# An antibody Fv against the helical face of Cas2

A tyrosine sits on a helix of the CRISPR-associated endoribonuclease Cas2, offering both a ring to lean on and a hydroxyl for hydrogen bonding. The site around it includes arginines, lysines and glutamates.

The target sequence: MLTVITYDVNTEDPAGQRRLRKVARHCVNYGQRVQNSVFECVADAAEMVRIKNKLVELIDPEKDSLRFYYLGNKYQTKIEHVGAKPTYEAEGFLAL

The starting antibody: VH: EVQLVESGAEVKKPGSSVKVSCKASGDIDKGFVISWVRQAPGQGLEWMGGIVLRLGRTNYAQKFQGRVTITADESTSTAYMELSSLRSEDTAVYYCARLPEVSTVSSEGGDDGAVWGQGTTVTVSS VL: QSALTQPASVSGSLGQSVTISCTGSSSDVGAYDEISWYQQHPGKAPNLMIYDTKRASGVSNRFSGSKSGNTASLTISGLQAEDEADYYCSSDLFSTYHVFGGGTKLTVL

Backbone model:
Amino acid sequence: MLTVITYDVNTEDPAGQRRLRKVARHCVNYGQRVQNSVFECVADAAEMVRIKNKLVELIDPEKDSLRFYYLGNKYQTKIEHVGAKPTYEAEGFLAL
Amino acid sequence: EVQLVESGAEVKKPGSSVKVSCKASGDIDKGFVISWVRQAPGQGLEWMGGIVLRLGRTNYAQKFQGRVTITADESTSTAYMELSSLRSEDTAVYYCARLPEVSTVSSEGGDDGAVWGQGTTVTVSS
Amino acid sequence: QSALTQPASVSGSLGQSVTISCTGSSSDVGAYDEISWYQQHPGKAPNLMIYDTKRASGVSNRFSGSKSGNTASLTISGLQAEDEADYYCSSDLFSTYHVFGGGTKLTVL
Repeated sequence: MLTVITYDVNTEDPAGQRRLRKVARHCVNYGQRVQNSVFECVADAAEMVRIKNKLVELIDPEKDSLRFYYLGNKYQTKIEHVGAKPTYEAEGFLAL
Repeated sequence: EVQLVESGAEVKKPGSSVKVSCKASGDIDKGFVISWVRQAPGQGLEWMGGIVLRLGRTNYAQKFQGRVTITADESTSTAYMELSSLRSEDTAVYYCARLPEVSTVSSEGGDDGAVWGQGTTVTVSS
Repeated sequence: QSALTQPASVSGSLGQSVTISCTGSSSDVGAYDEISWYQQHPGKAPNLMIYDTKRASGVSNRFSGSKSGNTASLTISGLQAEDEADYYCSSDLFSTYHVFGGGTKLTVL
């Protein structure tokens, strides 16, 4: 099951820069970066709840935002890439 | 909970390669990162590289770039570290470990966030 | 690549306190947000003591971590004989790698 995770972290101060690094670090452990603040994550429902709960813990809800797009199992037909550098398949290097 | 078990000790000749395995068991998170850390006799800890077990994404310390290859088999929860062109100074204990990071450590400190294998002694001698 | 500098050795008497420092290079600004401390006895794997100033599970409250600027510190109070070991700091602030300090040998007198 694929979930697209996007984030917008306020980095006007050092605390925000630290939050951004932690959000990005957590995302790269579970997913593929496809844009600067956009990750694709293949996980089951229980894993996705844990991933989401940690991300929510890491942000400041008054300054930052997270979005989760649940694309399901047949997600390949729901994604189109145009432009430089094709996106890796979210299930790792087997699609390269 | 999580356990890391490494393969047995190795004796190697200069110029050869060694491949050490690290099997993870227990409550394994999908973002599980296995790091490789070595320690030569009487020396400090050196991080060599790591792999995201599920995704196969690798990172290497600059010192080892080009000589180390880290791979994983998700189906067996096993990571592998291969060090090529061995020299006598590569004689060391090689640990696999889950090192603490934002994904693995509770803010309250209840889970220690670190798990170490038992270490694999690699001896390089002619 | 950043480096973490520790003193090669420190010593203290039974019951006293000792502090071990871990300083990052000036080229690695912000690298020390998540400093870990490990204790290693001879022939054993390292044990995590502190992550980002918080004690790991089961670690005595005689061990405390702090940080200020580019320097992290491990303080051991009420020194005991079993505290004699090597101590390493470590950072994971780079999303792609870890770094260990050179290690500090603690001698309990």

All structures and binding effects here are computed, and experiments might show something different. Antibody residues carry a VH or VL prefix, and unprefixed residues belong to Cas2. Numbering runs sequentially along each chain rather than following an antibody scheme.

## The VL loops and VH CDR-H1 and CDR-H2

What does VL F94E do in CDR-L3? Predicted binding is stronger, and this variant becomes the best design so far. The phenylalanine has no stable contact, and the glutamate only grazes Phe93, but the pose shifts. Arg25 trades its salt bridge with VH Glu101 for one with VL Glu34, while VL Ser95 loses a backbone hydrogen bond to Arg25 and bonds to Asn29. The benefit may come from this rearrangement.

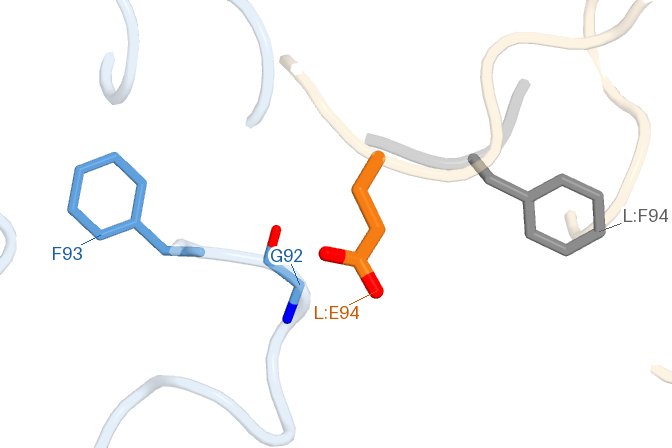
VL F94E near Gly92 and Phe93, with the old side chain gray, the new one orange and target residues blue. Only one of the repeated predictions is pictured each time, with dashes for its possible hydrogen bonds; the discussion ignores those that don't recur across predictions.

How does VH R57W fare in CDR-H2? The modelled interaction is about as strong, so arginine stays. Its hydrogen bonds to the backbone of Val28 and Gly31 give way to tryptophan packing against those residues and Gln32, apparently an even trade.

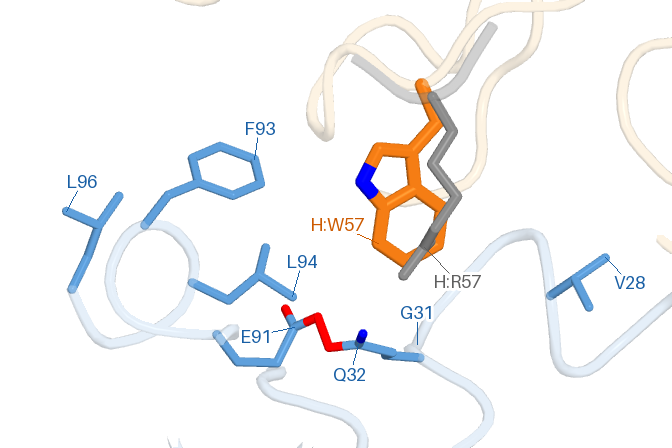
VH R57W with Val28, Gly31 and Gln32.

What about two charge-preserving replacements, VH R57K and VL E94D? The pair is predicted to impair binding. Lysine keeps the backbone hydrogen bond to Val28 but lacks the one to Gly31, and the shorter aspartate brushes Arg25 instead of Phe93. This variant alone cannot separate their effects.

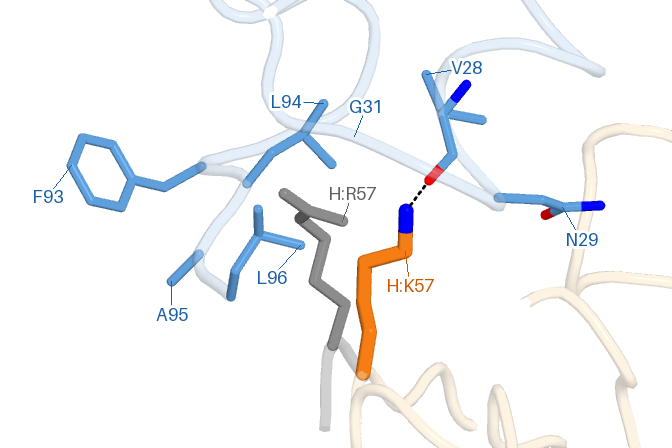
VH R57K with Val28, Asn29 and Gly31.

What follows from VH V33D in CDR-H1 together with VL E94Y? Predicted binding is far weaker. The original residues only skim Asn29 and Phe93, respectively, and the variant cannot be placed reliably on Cas2, so contacts offer no explanation.

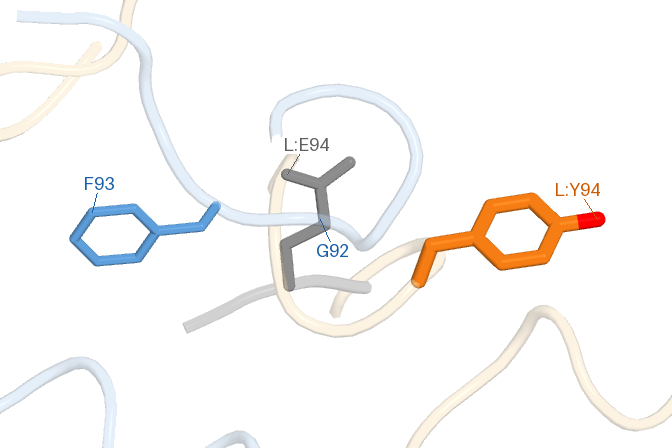
VL E94Y near Gly92 and Phe93, with the variant laid onto the earlier pose.

Does VL V29W in CDR-L1 make a difference? Expected affinity hardly changes, and valine is retained. Valine is marginally in touch with Arg21, whereas tryptophan rests against Phe93, a contact that brings no evident gain.

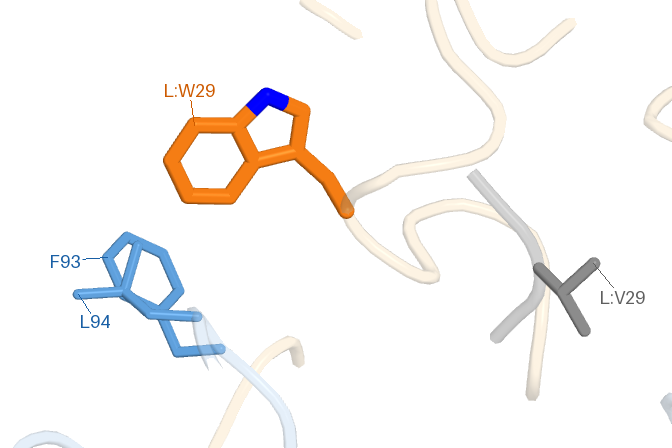
VL V29W near Phe93 and Leu94, with the old binder laid onto the new pose.

What does VH R57K do alone? Predicted binding stays level, and arginine is kept. Here lysine, also a long, positively charged donor, hydrogen-bonds to the backbone of both Val28 and Gly31. The earlier loss with VL E94D therefore probably comes from the aspartate or from the combination.

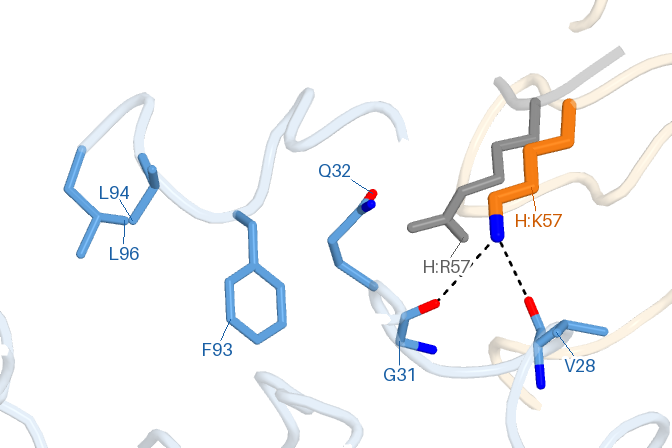
VH R57K with Val28, Gly31 and Gln32.

## Around Tyr30 and Arg25

How does VH K30P affect CDR-H1? It is predicted to improve binding and is carried forward. Lysine lies against Tyr30, while proline nestles against both Tyr30 and Glu47. The added packing may help, as may the way proline restricts the loop's backbone.

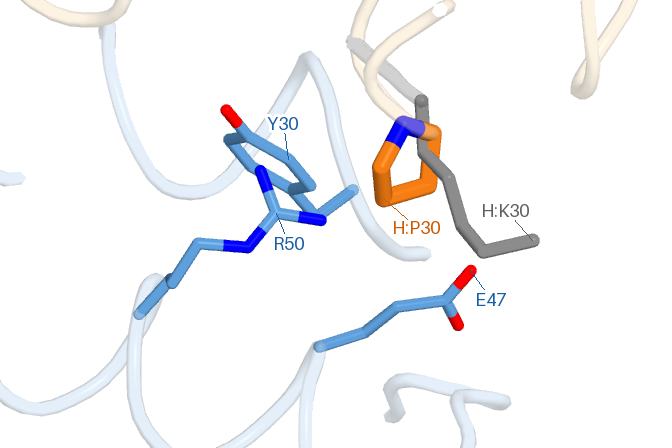
VH K30P with Tyr30, Glu47 and Arg50.

What happens when VH E101T in CDR-H3 accompanies VL D92E in CDR-L3? The modelled interaction gets stronger, and both join the best design so far. Threonine gives up the hydrogen bond from VH Glu101 to Asn29, and VL Gly30 loses a backbone hydrogen bond to Arg25. However, where VL Asp92 scarcely reaches Arg25, the longer glutamate packs against it and forms a salt bridge. That is a plausible source of the gain, though neither replacement is tested alone.

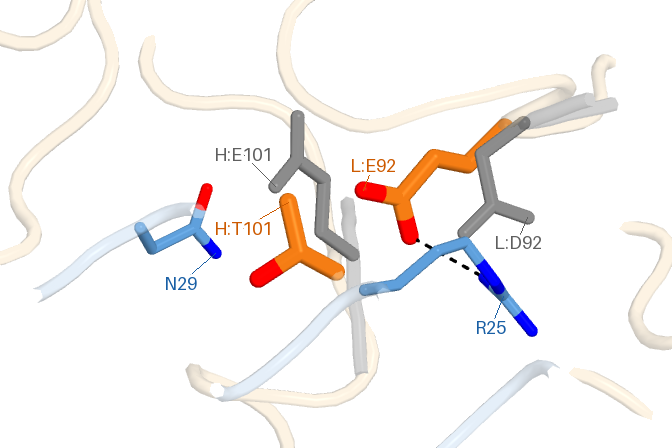
VL D92E and VH E101T with Arg25 and Asn29.

What is the effect of VH G31H in CDR-H1? It is expected to reduce affinity sharply. Glycine lightly touches Asn29 and Tyr30, and histidine presses against both. Yet VH Pro30 loses its packing with Tyr30 and Glu47, and VH Asp29 ends up near the like-charged Glu47. The new side chain seems to displace its neighbours.

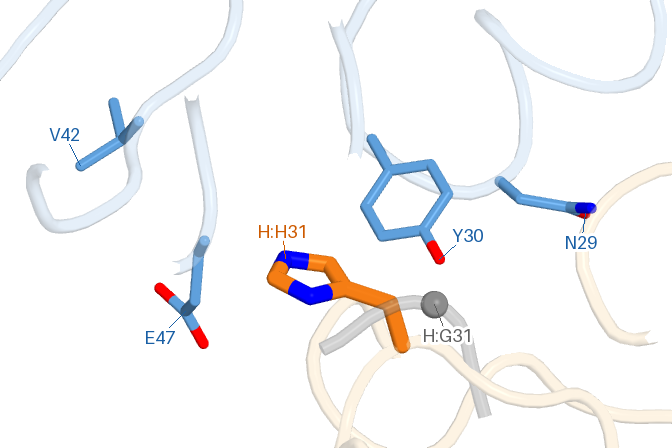
VH G31H with Asn29, Tyr30 and Glu47.

What of two amides, VH G31N and VH T101Q? The modelled interaction gets much weaker. Both positions go from faint contact to hydrogen bonding: asparagine bonds to Glu47 while leaning on Tyr30, and glutamine bonds to Asn29. Meanwhile VH Asp29 and VH Pro30 stop packing against Tyr30, and the proline also leaves Glu47. These losses probably outweigh the new bonds.

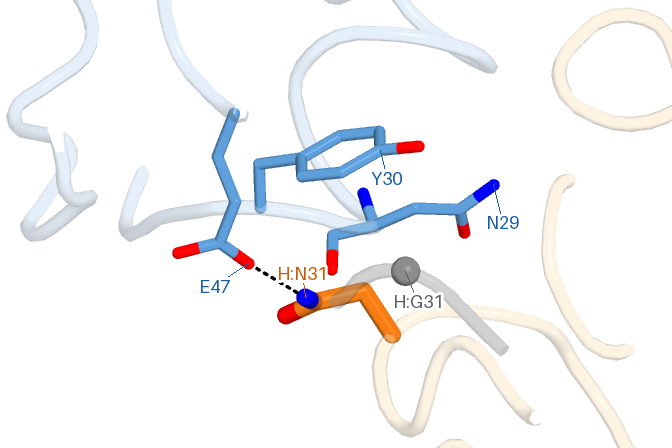
VH G31N with Asn29, Tyr30 and Glu47.

How do the adjacent replacements VH P30Q and VH G31D fare? Together they are predicted to impair binding severely. Glutamine holds none of proline's contacts, and aspartate meets Tyr30 but puts negative charge beside Glu47. VH Asp29 also loses its hydrogen bond and packing with Tyr30, and VH Leu55 comes off the target's Gly31. Repulsion and a disturbed loop may both contribute.

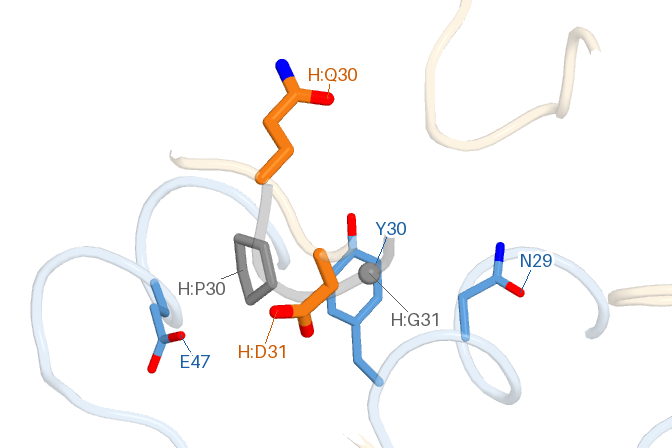
VH P30Q and VH G31D near Asn29, Tyr30 and Glu47, with the old binder laid onto the new pose.

What comes of two small side chains, VH P30S and VL E94A? Predicted binding is about the same, and neither is adopted. Serine exchanges proline's packing for a hydrogen bond to Glu47. Alanine grazes Arg25, as the glutamate now does, but no longer brushes Glu91. VH Arg54 trades its Glu47 salt bridge for a hydrogen bond to the Tyr30 backbone, and VL Glu92 adds a backbone hydrogen bond to Arg25. Gains and losses appear to cancel.

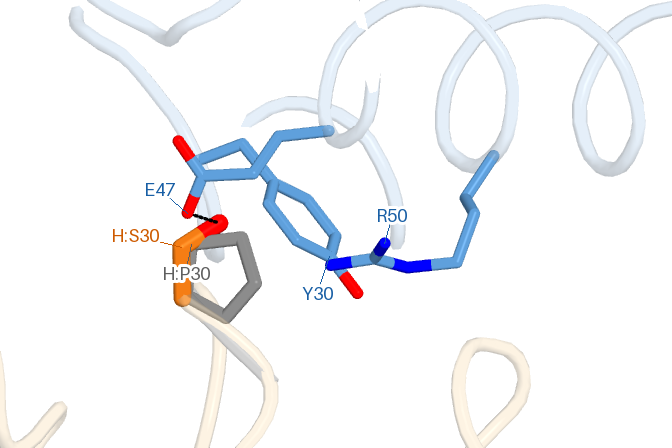
VH P30S with Tyr30, Glu47 and Arg50.

## The loops facing Arg25, Asn29 and Glu47

Does VH T101N matter in CDR-H3? The modelled interaction is essentially unchanged, so threonine remains. Both small polar residues make only glancing contact with Asn29.

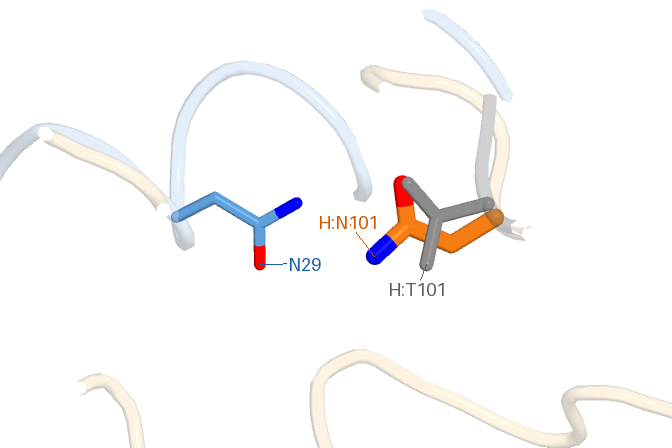
VH T101N beside Asn29.

And VH S103L, further along that loop? Predicted binding is weaker. Serine hydrogen-bonds to His26 and Asn29 while resting on Tyr30. Leucine packs against His26 and Tyr30 and bonds to Lys54 through its backbone, but has no hydroxyl to keep serine's bonds. VH Val102 also loses its packing with Arg25, and the hydrogen bonds from VH Val105 to Lys54 and VH Ser107 to Glu57 disappear. A small polar residue seems to seat this loop better.

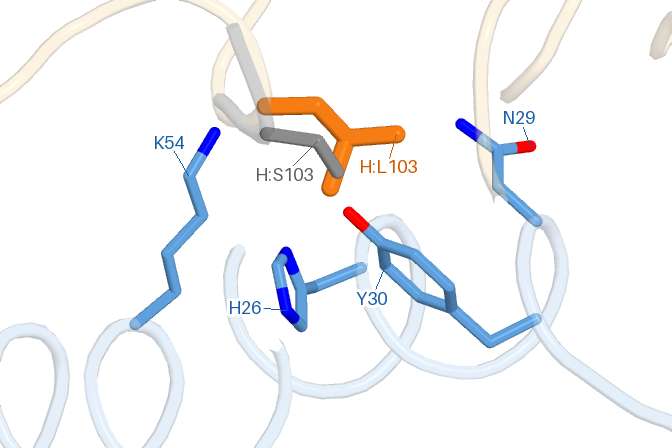
VH S103L with His26, Asn29, Tyr30 and Lys54.

What does VH R54H change in CDR-H2? This replacement is expected to reduce affinity. Arginine forms a salt bridge with Glu47, while histidine finds no lasting contact, probably because it is shorter and mostly uncharged.

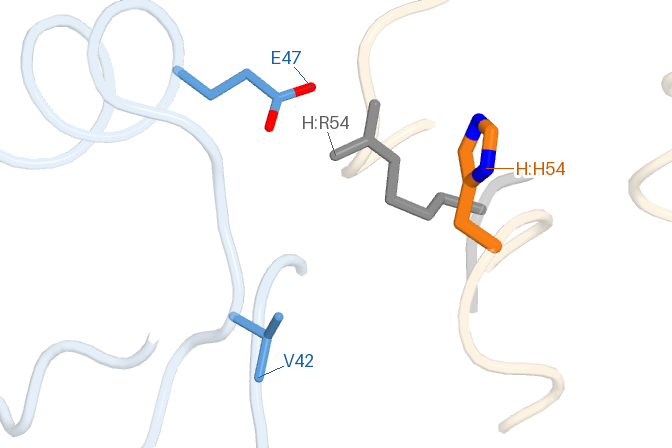
VH R54H with Val42 and Glu47.

How does VL L93I compare in CDR-L3? Expected affinity is similar, and leucine stays. Either isomer only skims Arg25, so the position of the branch seems to matter little.

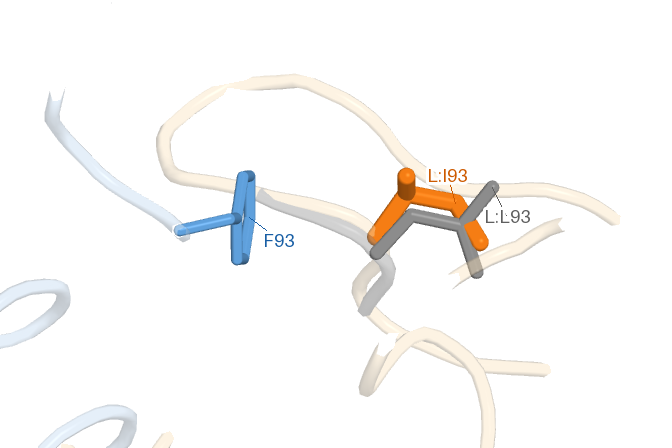
VL L93I near Phe93.

What does a hydrophobic side chain do in VH G31L? Predicted binding is much weaker. Leucine makes fuller contact with Tyr30 than glycine does, but VH Asp29 and VH Pro30 both lose their hold on that tyrosine. Every variant replacing this glycine costs a neighbour its Tyr30 packing, whatever the new chemistry, which suggests that the loop needs glycine's small size or backbone freedom.

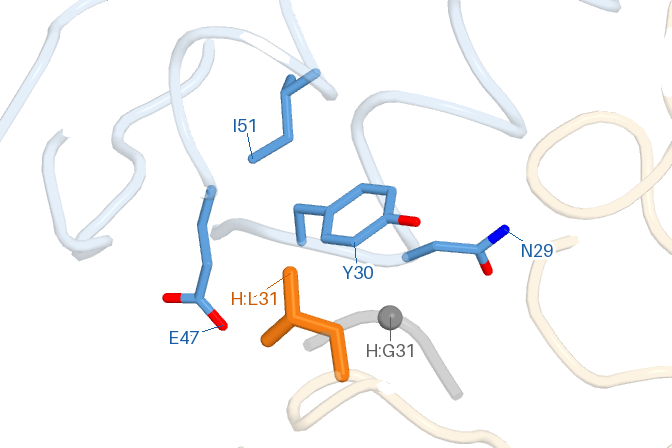
VH G31L with Asn29, Tyr30, Glu47 and Ile51.

## The whole interface

The best design overall carries VH K30P, VH E101T, VL D92E and VL F94E, and its predicted binding is far stronger than that of the starting antibody.

Its sequence: VH: EVQLVESGAEVKKPGSSVKVSCKASGDIDPGFVISWVRQAPGQGLEWMGGIVLRLGRTNYAQKFQGRVTITADESTSTAYMELSSLRSEDTAVYYCARLPTVSTVSSEGGDDGAVWGQGTTVTVSS VL: QSALTQPASVSGSLGQSVTISCTGSSSDVGAYDEISWYQQHPGKAPNLMIYDTKRASGVSNRFSGSKSGNTASLTISGLQAEDEADYYCSSELESTYHVFGGGTKLTVL

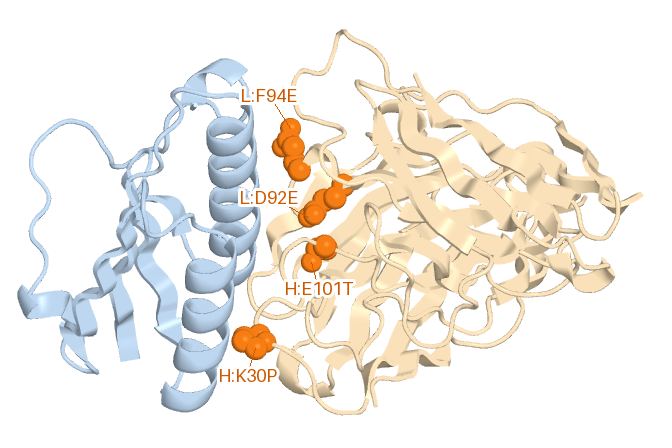
The final complex, with Cas2 pale blue, the antibody pale orange and side chains that differ from the start as orange spheres.

What does Cas2 want from a binder? The predictions favor a close fit around Tyr30, with VH Asp29 hydrogen-bonding, VH Pro30 packing and glycine at VH position 31. They also favor small, polar VH Ser103 beside His26 and Asn29, and long, positive VH Arg54 opposite Glu47.

On the basic stretch, the favored design places acidic side chains within reach: VL Asp33 pairs with Arg21, VL Glu34 with Lys22 and Arg25, and VL Glu92 with Arg25. VH Val102 adds hydrophobic packing nearby. VH positions 57 and 101 and VL positions 29 and 93 tolerate the single replacements tried, while VL position 94 does better with glutamate than phenylalanine despite little direct contact.

The predictions argue against a side chain at VH position 31, a bulky hydrophobic residue at VH position 103 and histidine at VH position 54. A new contact is best judged together with what it costs the rest of its loop.